Designing a minibinder against the Clostridium Veg protein

The target is the Veg protein from Clostridium, possibly a single domain of it: MELNKTIATIKKDIQNHLGEKVTLKANGGRKKILVNDGVIESVHPSIFVVRLENDTQRTVTYSYSDVLTKTVLLYYPV

The starting binder has 71 residues: MSKEELLEIVDKIYEILDEIMFKNIERYIKKNPGATEEEKQEFYKKQSIKQREAFEVIEEELQRRLEEEDN

Predicted structure:
């Protein structure tokens, strides 16, 4: 199935950026588009964790399916 | 419960929900062979939003625990 192949690609891409900066654009709530800069702190079988730069005591957790469905968009700096 | 145990639980829950979501997507495509790419993407988005809404409380608790990482 093409979806499982796409999830594996998304996971691999995120794993390749472990410990690196990322910009998150989350479309999780109506009227709330959150843009956060952070560092990919950990990668797990179904989820990944990003530690926010503007509040290093905070993290956010997303699943790879959130990326697949474009509920969260990831942008890596050059 | 430790942060690591909570993360493991959340990871397993998402794994199960992803499997359910993928089965729902496969069923949708099979029942709607004429669906456009736009219609399919809208269905995927609705599935992901439902999943996220169901776990909003769990995600907030996970975030709180990760923020309290200090000993």
């Amino acid at each position: 199935m093409e979806l499982n192949k796409t999830i594996a690609t998304i996971k691999k891409d995120i794993q390749n950026h472990l410990g690196e900066k990322v910009t998150l654009k989350a479309n999780g709530g109506r009227k709330k588009i959150l843009v956060n800069d952070g560092v990919i702190e950990s990668v797990h079988p179904s989820i990944f964790v990003v530690r926010l730069e503007n509040d290093t005591q905070r993290t956010v957790t997303y699943s790879y399916s959130d990326v697949l469905t474009k509920t969260v968009l990831l942008y890596y700096p050059v | 419960m430790s942060k690591e145990e909570l993360l493991e639980i959340v990871d397993k829950i998402y794994e199960i929900l992803d499997e359910i979501m993928f089965k729902n997507i496969e069923r949708y495509i099979k029942k709607n062979p004429g669906a456009t790419e736009e219609e399919k993407q809208e269905f995927y988005k609705k599935q992901s939003i439902k999943q996220r809404e169901a776990f909003e409380v769990i995600e907030e608790e996970l975030q709180r625990r990760l923020e309290e990482e200090d000993n």

Every structure and binding effect described here comes from computation, with nothing measured in the laboratory.

The site on the target includes a loop, His44 to Ser46, a strand surface bearing Ile47, Val49 and Thr59 to Ser63, and a short helix, Ser65 to Thr69, followed by Lys70 and Thr71. The binder meets it with two helices. From helix 1, Asp11 hydrogen bonds to the target backbone, and Phe22 rests on target Leu3 and Ile7. From helix 2, Ser48 hydrogen bonds to target Asp66, Thr69 and Thr71. All mutations are in the binder, and each design is built from and compared with the current lead, initially the starting sequence.

We begin with Val10→Leu + Tyr14→Arg in helix 1. Both original residues lie against target Ile47, and Tyr14 also meets target Ser63. Predicted affinity is higher, and this becomes the current lead. Arg14 keeps the tyrosine's contacts and adds a hydrogen bond to target Ser65 and a salt bridge to Asp66, while Leu10 only grazes the surface. Charge pairing is the likely benefit, although the two mutations are not separated.

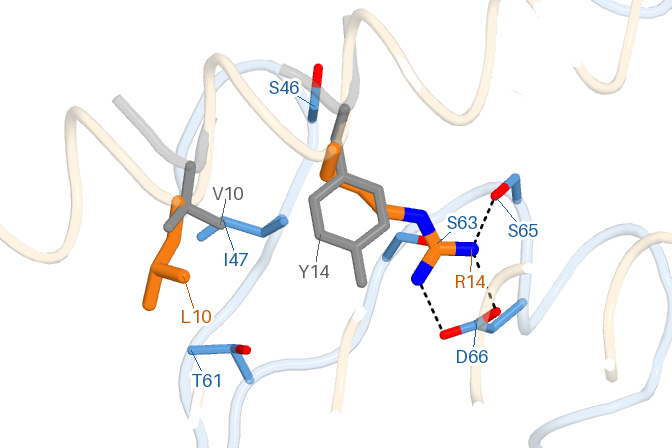
Val10→Leu + Tyr14→Arg near target Ile47, Ser65 and Asp66, with old side chains gray, new ones orange and target residues blue. In every panel, a dashed line is a polar contact in that particular model; the description keeps to bonds found in a majority of the models.

Next comes Asp11→Leu + Ile49→Met. Asp11 sits against target Pro45 to Ile47, bonding to the backbone of Ser46 and Ile47, while binder Ile49 skims target Asn27, Gly29 and Thr71. This design is a far poorer predicted binder. It cannot be placed on the target reliably, so there are no new contacts to read. Leucine's inability to replace aspartate's hydrogen bonds is a plausible cause.

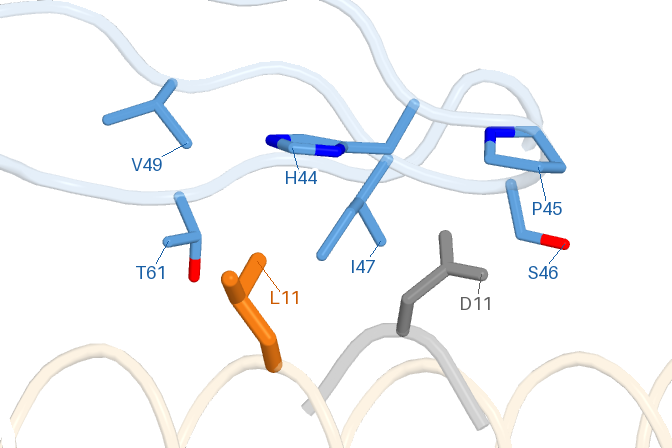
Asp11→Leu beside target Pro45, Ser46 and Ile47.

Ile49→Glu + Arg52→Gln alters two helix 2 residues that lightly touch target Asn27, with Arg52 also near target Asp66. Predicted affinity is about the same, and the current lead stays. The replacements also make only glancing contacts, so little seems to be gained or lost.

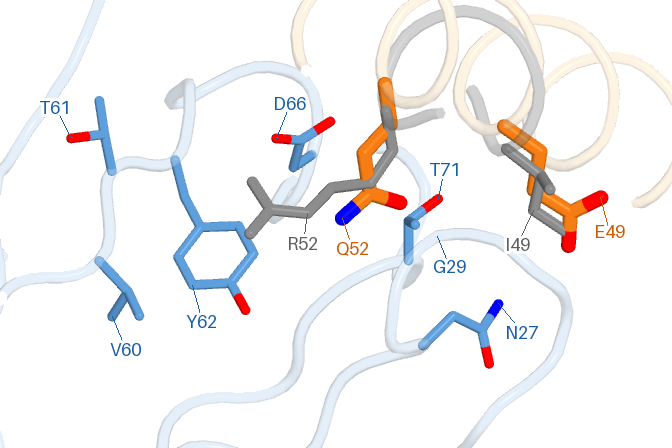
Ile49→Glu + Arg52→Gln with target Asn27, Tyr62, Asp66 and Thr71.

In Leu7→Ile + Lys45→Met, the leucine rests on target His44 and Val49, and the lysine just reaches target Asn27 and Thr71. The design is predicted to bind more tightly, and both mutations are kept. Binder Ile7 has the same partners as before, Met45 settles against target Lys70 and Thr71, and binder Gln41 gains a hydrogen bond to the backbone of target Thr69. A neutral chain may suit the neighborhood of Lys70 better than another positive charge.

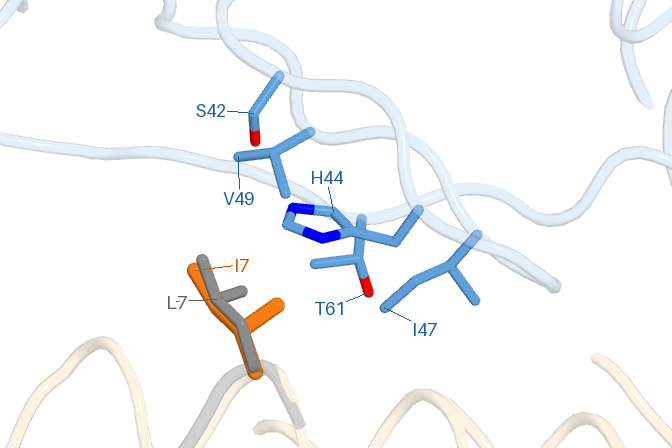
Leu7→Ile beside target His44 and Val49.

Consider Asp11→Phe + Glu59→Arg. Asp11 holds the target backbone at Ser46 and Ile47, and Glu59 hydrogen bonds to both backbone and side chain of target Thr61. Predicted affinity is lower. Phe11 covers target Pro45 and Ile47 and bonds to Ser46 through its own backbone, while Arg59 touches target Thr61 without bonding. Losing either carboxylate could explain the decline.

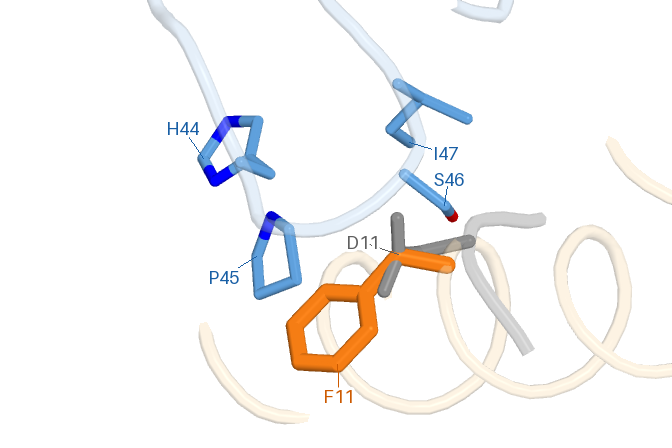
Asp11→Phe with target His44 to Ile47.

Arg14→Phe + Gln51→Glu replaces the arginine paired with target Asp66 and a glutamine with no lasting contact. The pair is expected to reduce affinity. Phe14 still lies on target Ile47 and Ser63 but makes no polar bonds. Glu51 bonds to target Ser65, yet brings negative charge close to Asp66, so an attraction has probably given way to a repulsion.

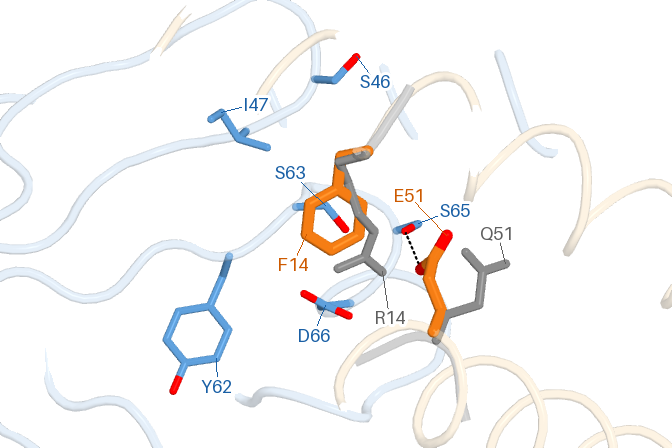
Arg14→Phe + Gln51→Glu around target Ser63, Ser65 and Asp66.

Now take Tyr44→Met + Ser48→Gly. Tyr44 contacts target Met1 and Thr69, and Ser48 hydrogen bonds to target Thr69 and Thr71. The result is superior by the score and becomes the current lead. Met44 rests on target Leu68, Gly48 hardly touches anything, and binder Asp18, Phe22 and Gln41 gain contacts with target Ser63, Ser65 and Lys70, respectively. Glycine usually costs helix stability, but here removing a side chain may let the surrounding surfaces fit better.

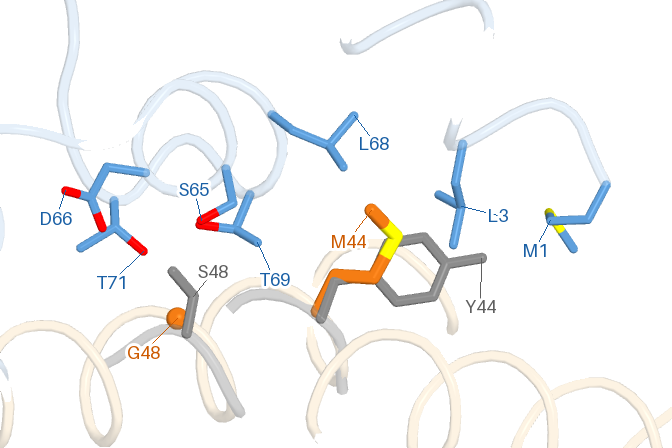
Tyr44→Met + Ser48→Gly facing target Leu68, Thr69 and Thr71.

Lys3→Phe + Glu53→Ala changes a lysine that hydrogen bonds to target Thr59 and a glutamate that brushes target Gly28. This is a better predicted binder, and both mutations carry forward. Phe3 lies against target Thr59, and Ala53 has no steady partner. The ring may cover the strand well, or alanine may favor the helix; the pair cannot tell us which.

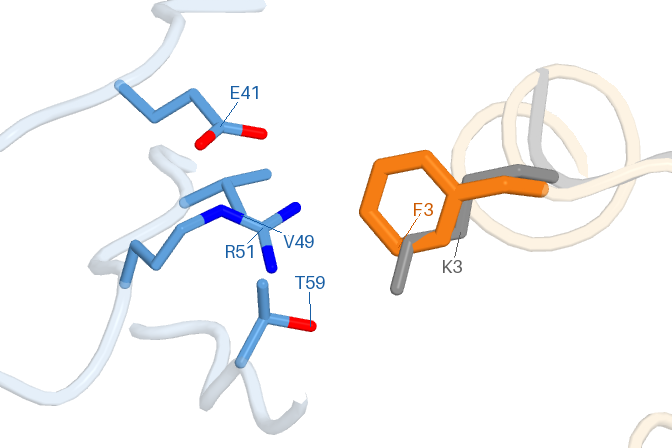
Lys3→Phe among target Val49, Arg51 and Thr59.

In Gly48→Ser + Gln63→Arg, the glycine is just within reach of target Thr69 and Thr71, and the glutamine bonds to the backbone of target Thr59. The design is predicted to bind more weakly. Ser48 regains its bonds to Thr69 and Thr71, and Arg63 adds a bond to the Thr59 side chain. However, binder Met21 loses contact with target Thr69, as Arg52 does with Thr71, and the Ile49 backbone loses its bond to Thr71. Serine may hold its neighbors away, consistent with the earlier glycine design, though Arg63 could contribute.

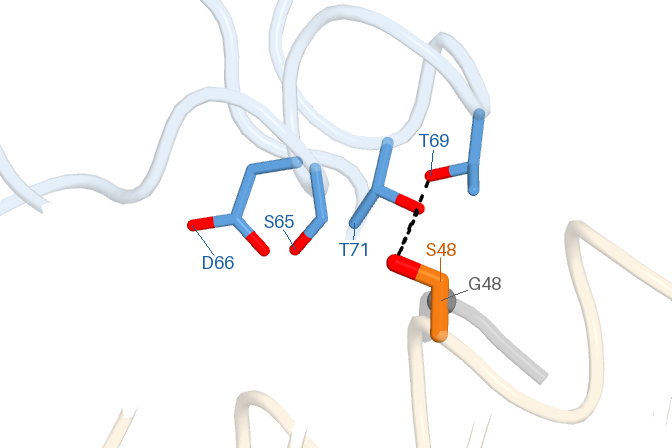
Gly48→Ser opposite target Thr69 and Thr71.

Arg14→Asn + Met45→His exchanges the partner of target Ser65 and Asp66, along with the methionine on target Lys70. Predicted affinity is essentially unchanged, and neither is adopted. Asn14 hydrogen bonds to target Ser46, and His45 to the backbone of target Asn27 and Thr69. These bonds may compensate for the missing salt bridge.

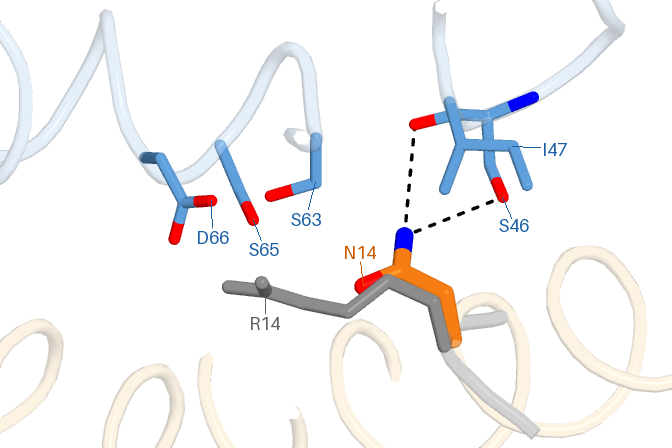
Arg14→Asn with target Ser46, Ile47 and Asp66.

With Gln41→Tyr + Glu59→Tyr, both original side chains bond to the target backbone, at Thr69 and Thr61 respectively. Predicted affinity is much lower. Tyr41 keeps only the contact with target Lys70, Tyr59 finds no stable partner, and binder Phe3 and Gln63 both let go of target Thr59. The bulky rings apparently cannot reproduce the original bonding geometry.

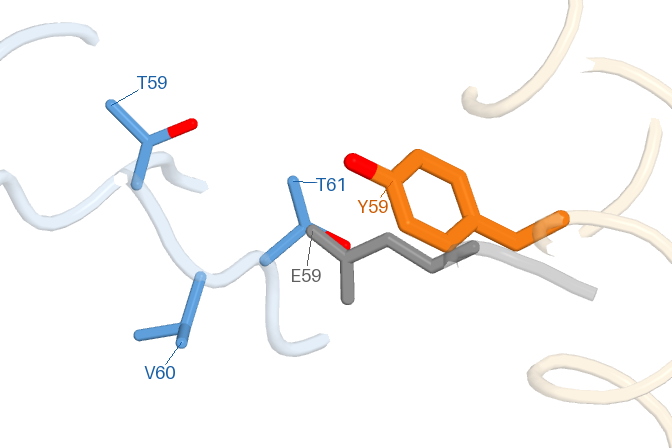
Glu59→Tyr alongside target Thr59, Val60 and Thr61.

Phe55→Tyr + Glu56→Phe starts from faint contacts, the phenylalanine's with target Ile47 and Thr61 and the glutamate's with target Leu34. The design is comparable by the score and is set aside. Tyr55 hydrogen bonds to target Thr61, while Phe56 stays unengaged. The contacts do not explain why the added bond brings no gain.

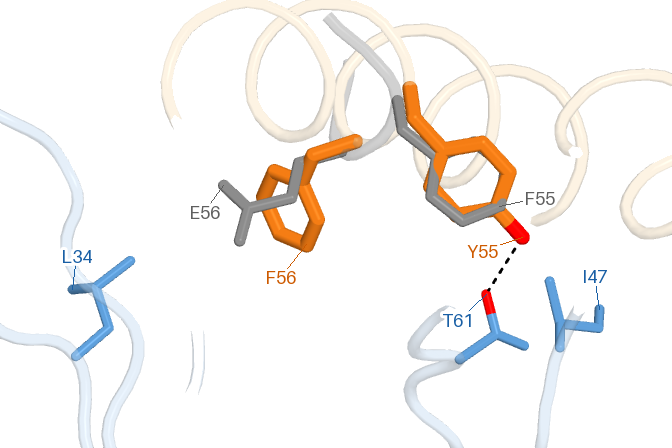
Phe55→Tyr + Glu56→Phe near target Leu34, Ile47 and Thr61.

Next is Ile29→Phe + Arg52→Ser. Ile29 touches target Met1. In the current lead, Arg52 bonds to the backbone of target Thr61, lies along Tyr62 and Thr71, and forms a salt bridge with Asp66. The design is inferior by the score. Phe29 has no steady contact, and Ser52 scarcely reaches the target. Arginine probably matters more now than when glutamine replaced it, because it was then only loosely engaged.

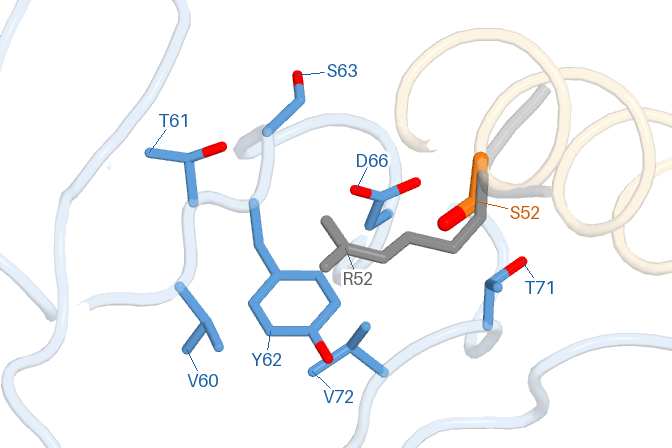
Arg52→Ser with target Thr61, Tyr62, Asp66 and Thr71.

In Asp18→Leu + Ile49→Gln, the aspartate hydrogen bonds to target Ser63 and Ser65, and the isoleucine rests on target Asn27 while its backbone bonds to Thr71. Predicted affinity hardly changes, and the current lead stays. Leu18 only brushes target Ser65, Gln49 lies against target Gly28, and binder Ile25 gains a contact with target Leu3. The lost bonds may be worth little, or the new contacts may offset them.

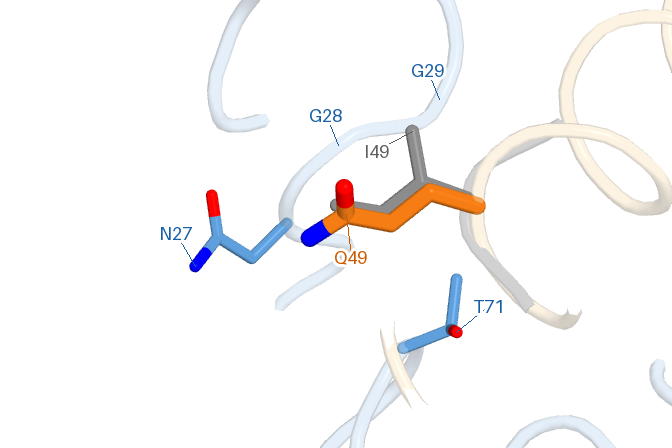
Ile49→Gln near target Asn27, Gly28 and Thr71.

Glu15→Met + Arg52→Thr changes a glutamate that grazes target Ser46 and the arginine bonded to target Thr61 and Asp66. It is predicted to bind far more weakly. Met15 remains peripheral. Thr52 touches target Tyr62 and Thr71 and hydrogen bonds to Asp66, but lacks the salt bridge and backbone bond. Lost reach and charge are likely causes, though the contacts do not show why the drop exceeds that of the serine design.

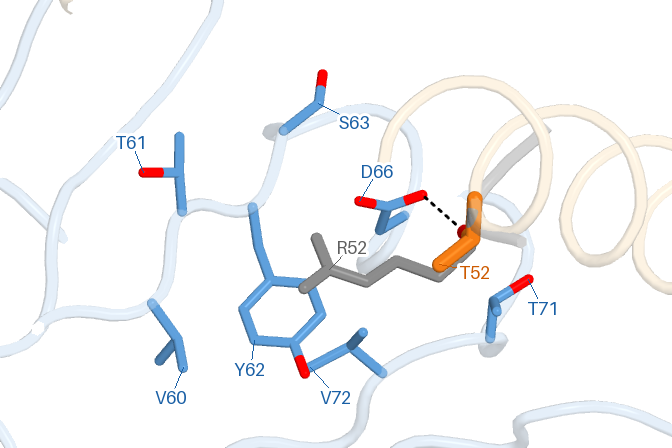
Arg52→Thr with target Thr61, Tyr62, Asp66 and Thr71.

Glu15→Ile + Glu59→Asn replaces two glutamates, one skimming target Ser46 and the other lying on target Val60 and bonding to Thr61. The pair is expected to reduce affinity. Ile15 settles against target Ser46, but Asn59 makes no lasting contact, and binder Gln63 loses its bond to the backbone of target Thr59. Asparagine is polar, but it is shorter and uncharged, and probably cannot hold the strand as glutamate does.

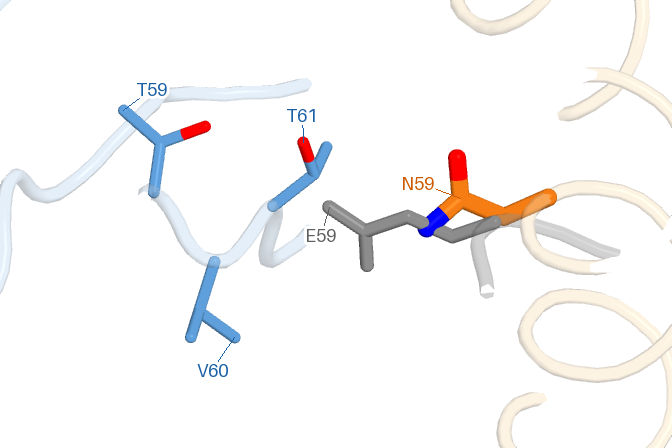
Glu59→Asn alongside target Thr59, Val60 and Thr61.

Consider Phe3→Tyr + Glu15→Tyr. Phe3 lies against target Thr59, and Glu15 just reaches target Ser46. The design is an equivalent predicted binder and is not adopted. Tyr3 hydrogen bonds to target Thr59, while Tyr15 stays at the fringe of Ser46. Trading a ring contact for a hydrogen bond seems to be an even exchange here.

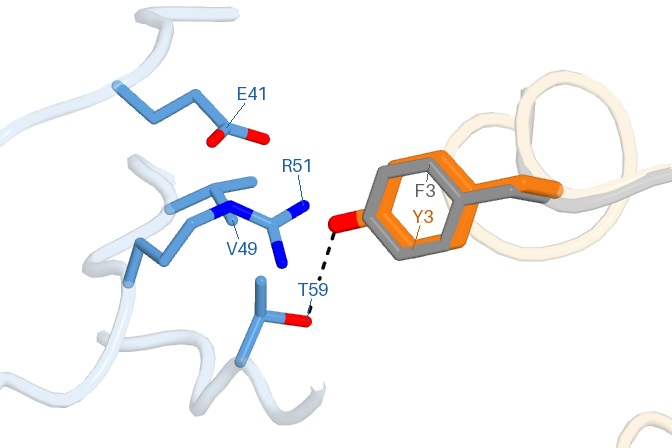
Phe3→Tyr among target Val49, Arg51 and Thr59.

Asp11→Phe + Gln41→Tyr changes two side chains that bond to the target backbone, the aspartate at Ser46 and Ile47 and the glutamine at Thr69. Predicted affinity is far lower. Phe11 covers target His44, Pro45 and Ile47 and bonds to Ser46 through its own backbone, and Tyr41 touches only target Lys70. The rings apparently do not repay the lost hydrogen bonds.

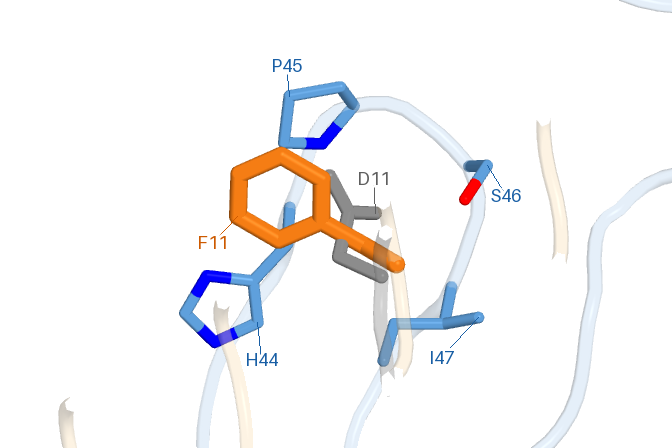
Asp11→Phe beside target His44, Pro45, Ser46 and Ile47.

The best design overall carries Lys3→Phe + Leu7→Ile + Val10→Leu + Tyr14→Arg + Tyr44→Met + Lys45→Met + Ser48→Gly + Glu53→Ala. It is a far better predicted binder than the start, and its interface is modelled with confidence. Its sequence is: MSFEELIEILDKIREILDEIMFKNIERYIKKNPGATEEEKQEFMMKQGIKQRAAFEVIEEELQRRLEEEDN

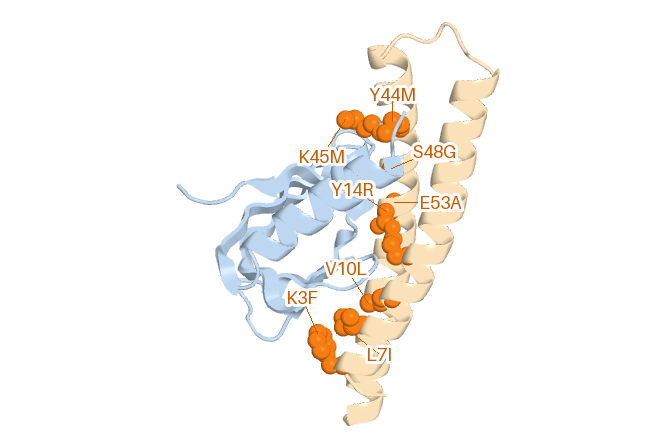
The final complex, with the target pale blue, the binder pale orange and side chains that differ from the start as orange spheres.

What does this target want from a binder? Because mutations come in pairs, each position's role is an inference. The predictions favor polar side chains that reach the target's backbone: binder Asp11 at target Ser46 and Ile47, Glu59 at target Thr61, and Gln41 at target Thr69. They also favor long, positive side chains near target Asp66, especially binder Arg52. Arg14 serves there too, though asparagine is tolerated alongside His45. Around these polar contacts, the predictions favor nonpolar cover, with binder Ile7 on target His44 and Val49, Met44 on target Leu68, an aromatic ring at position 3 and a neutral side chain at 45. At position 48 they prefer glycine to serine.

The predictions argue against hydrophobic replacements for binder Asp11, tyrosine at 41, short side chains at 52, loss of the glutamate at 59 and added negative charge beside target Asp66. Binder positions 18, 55 and 56 appear more forgiving.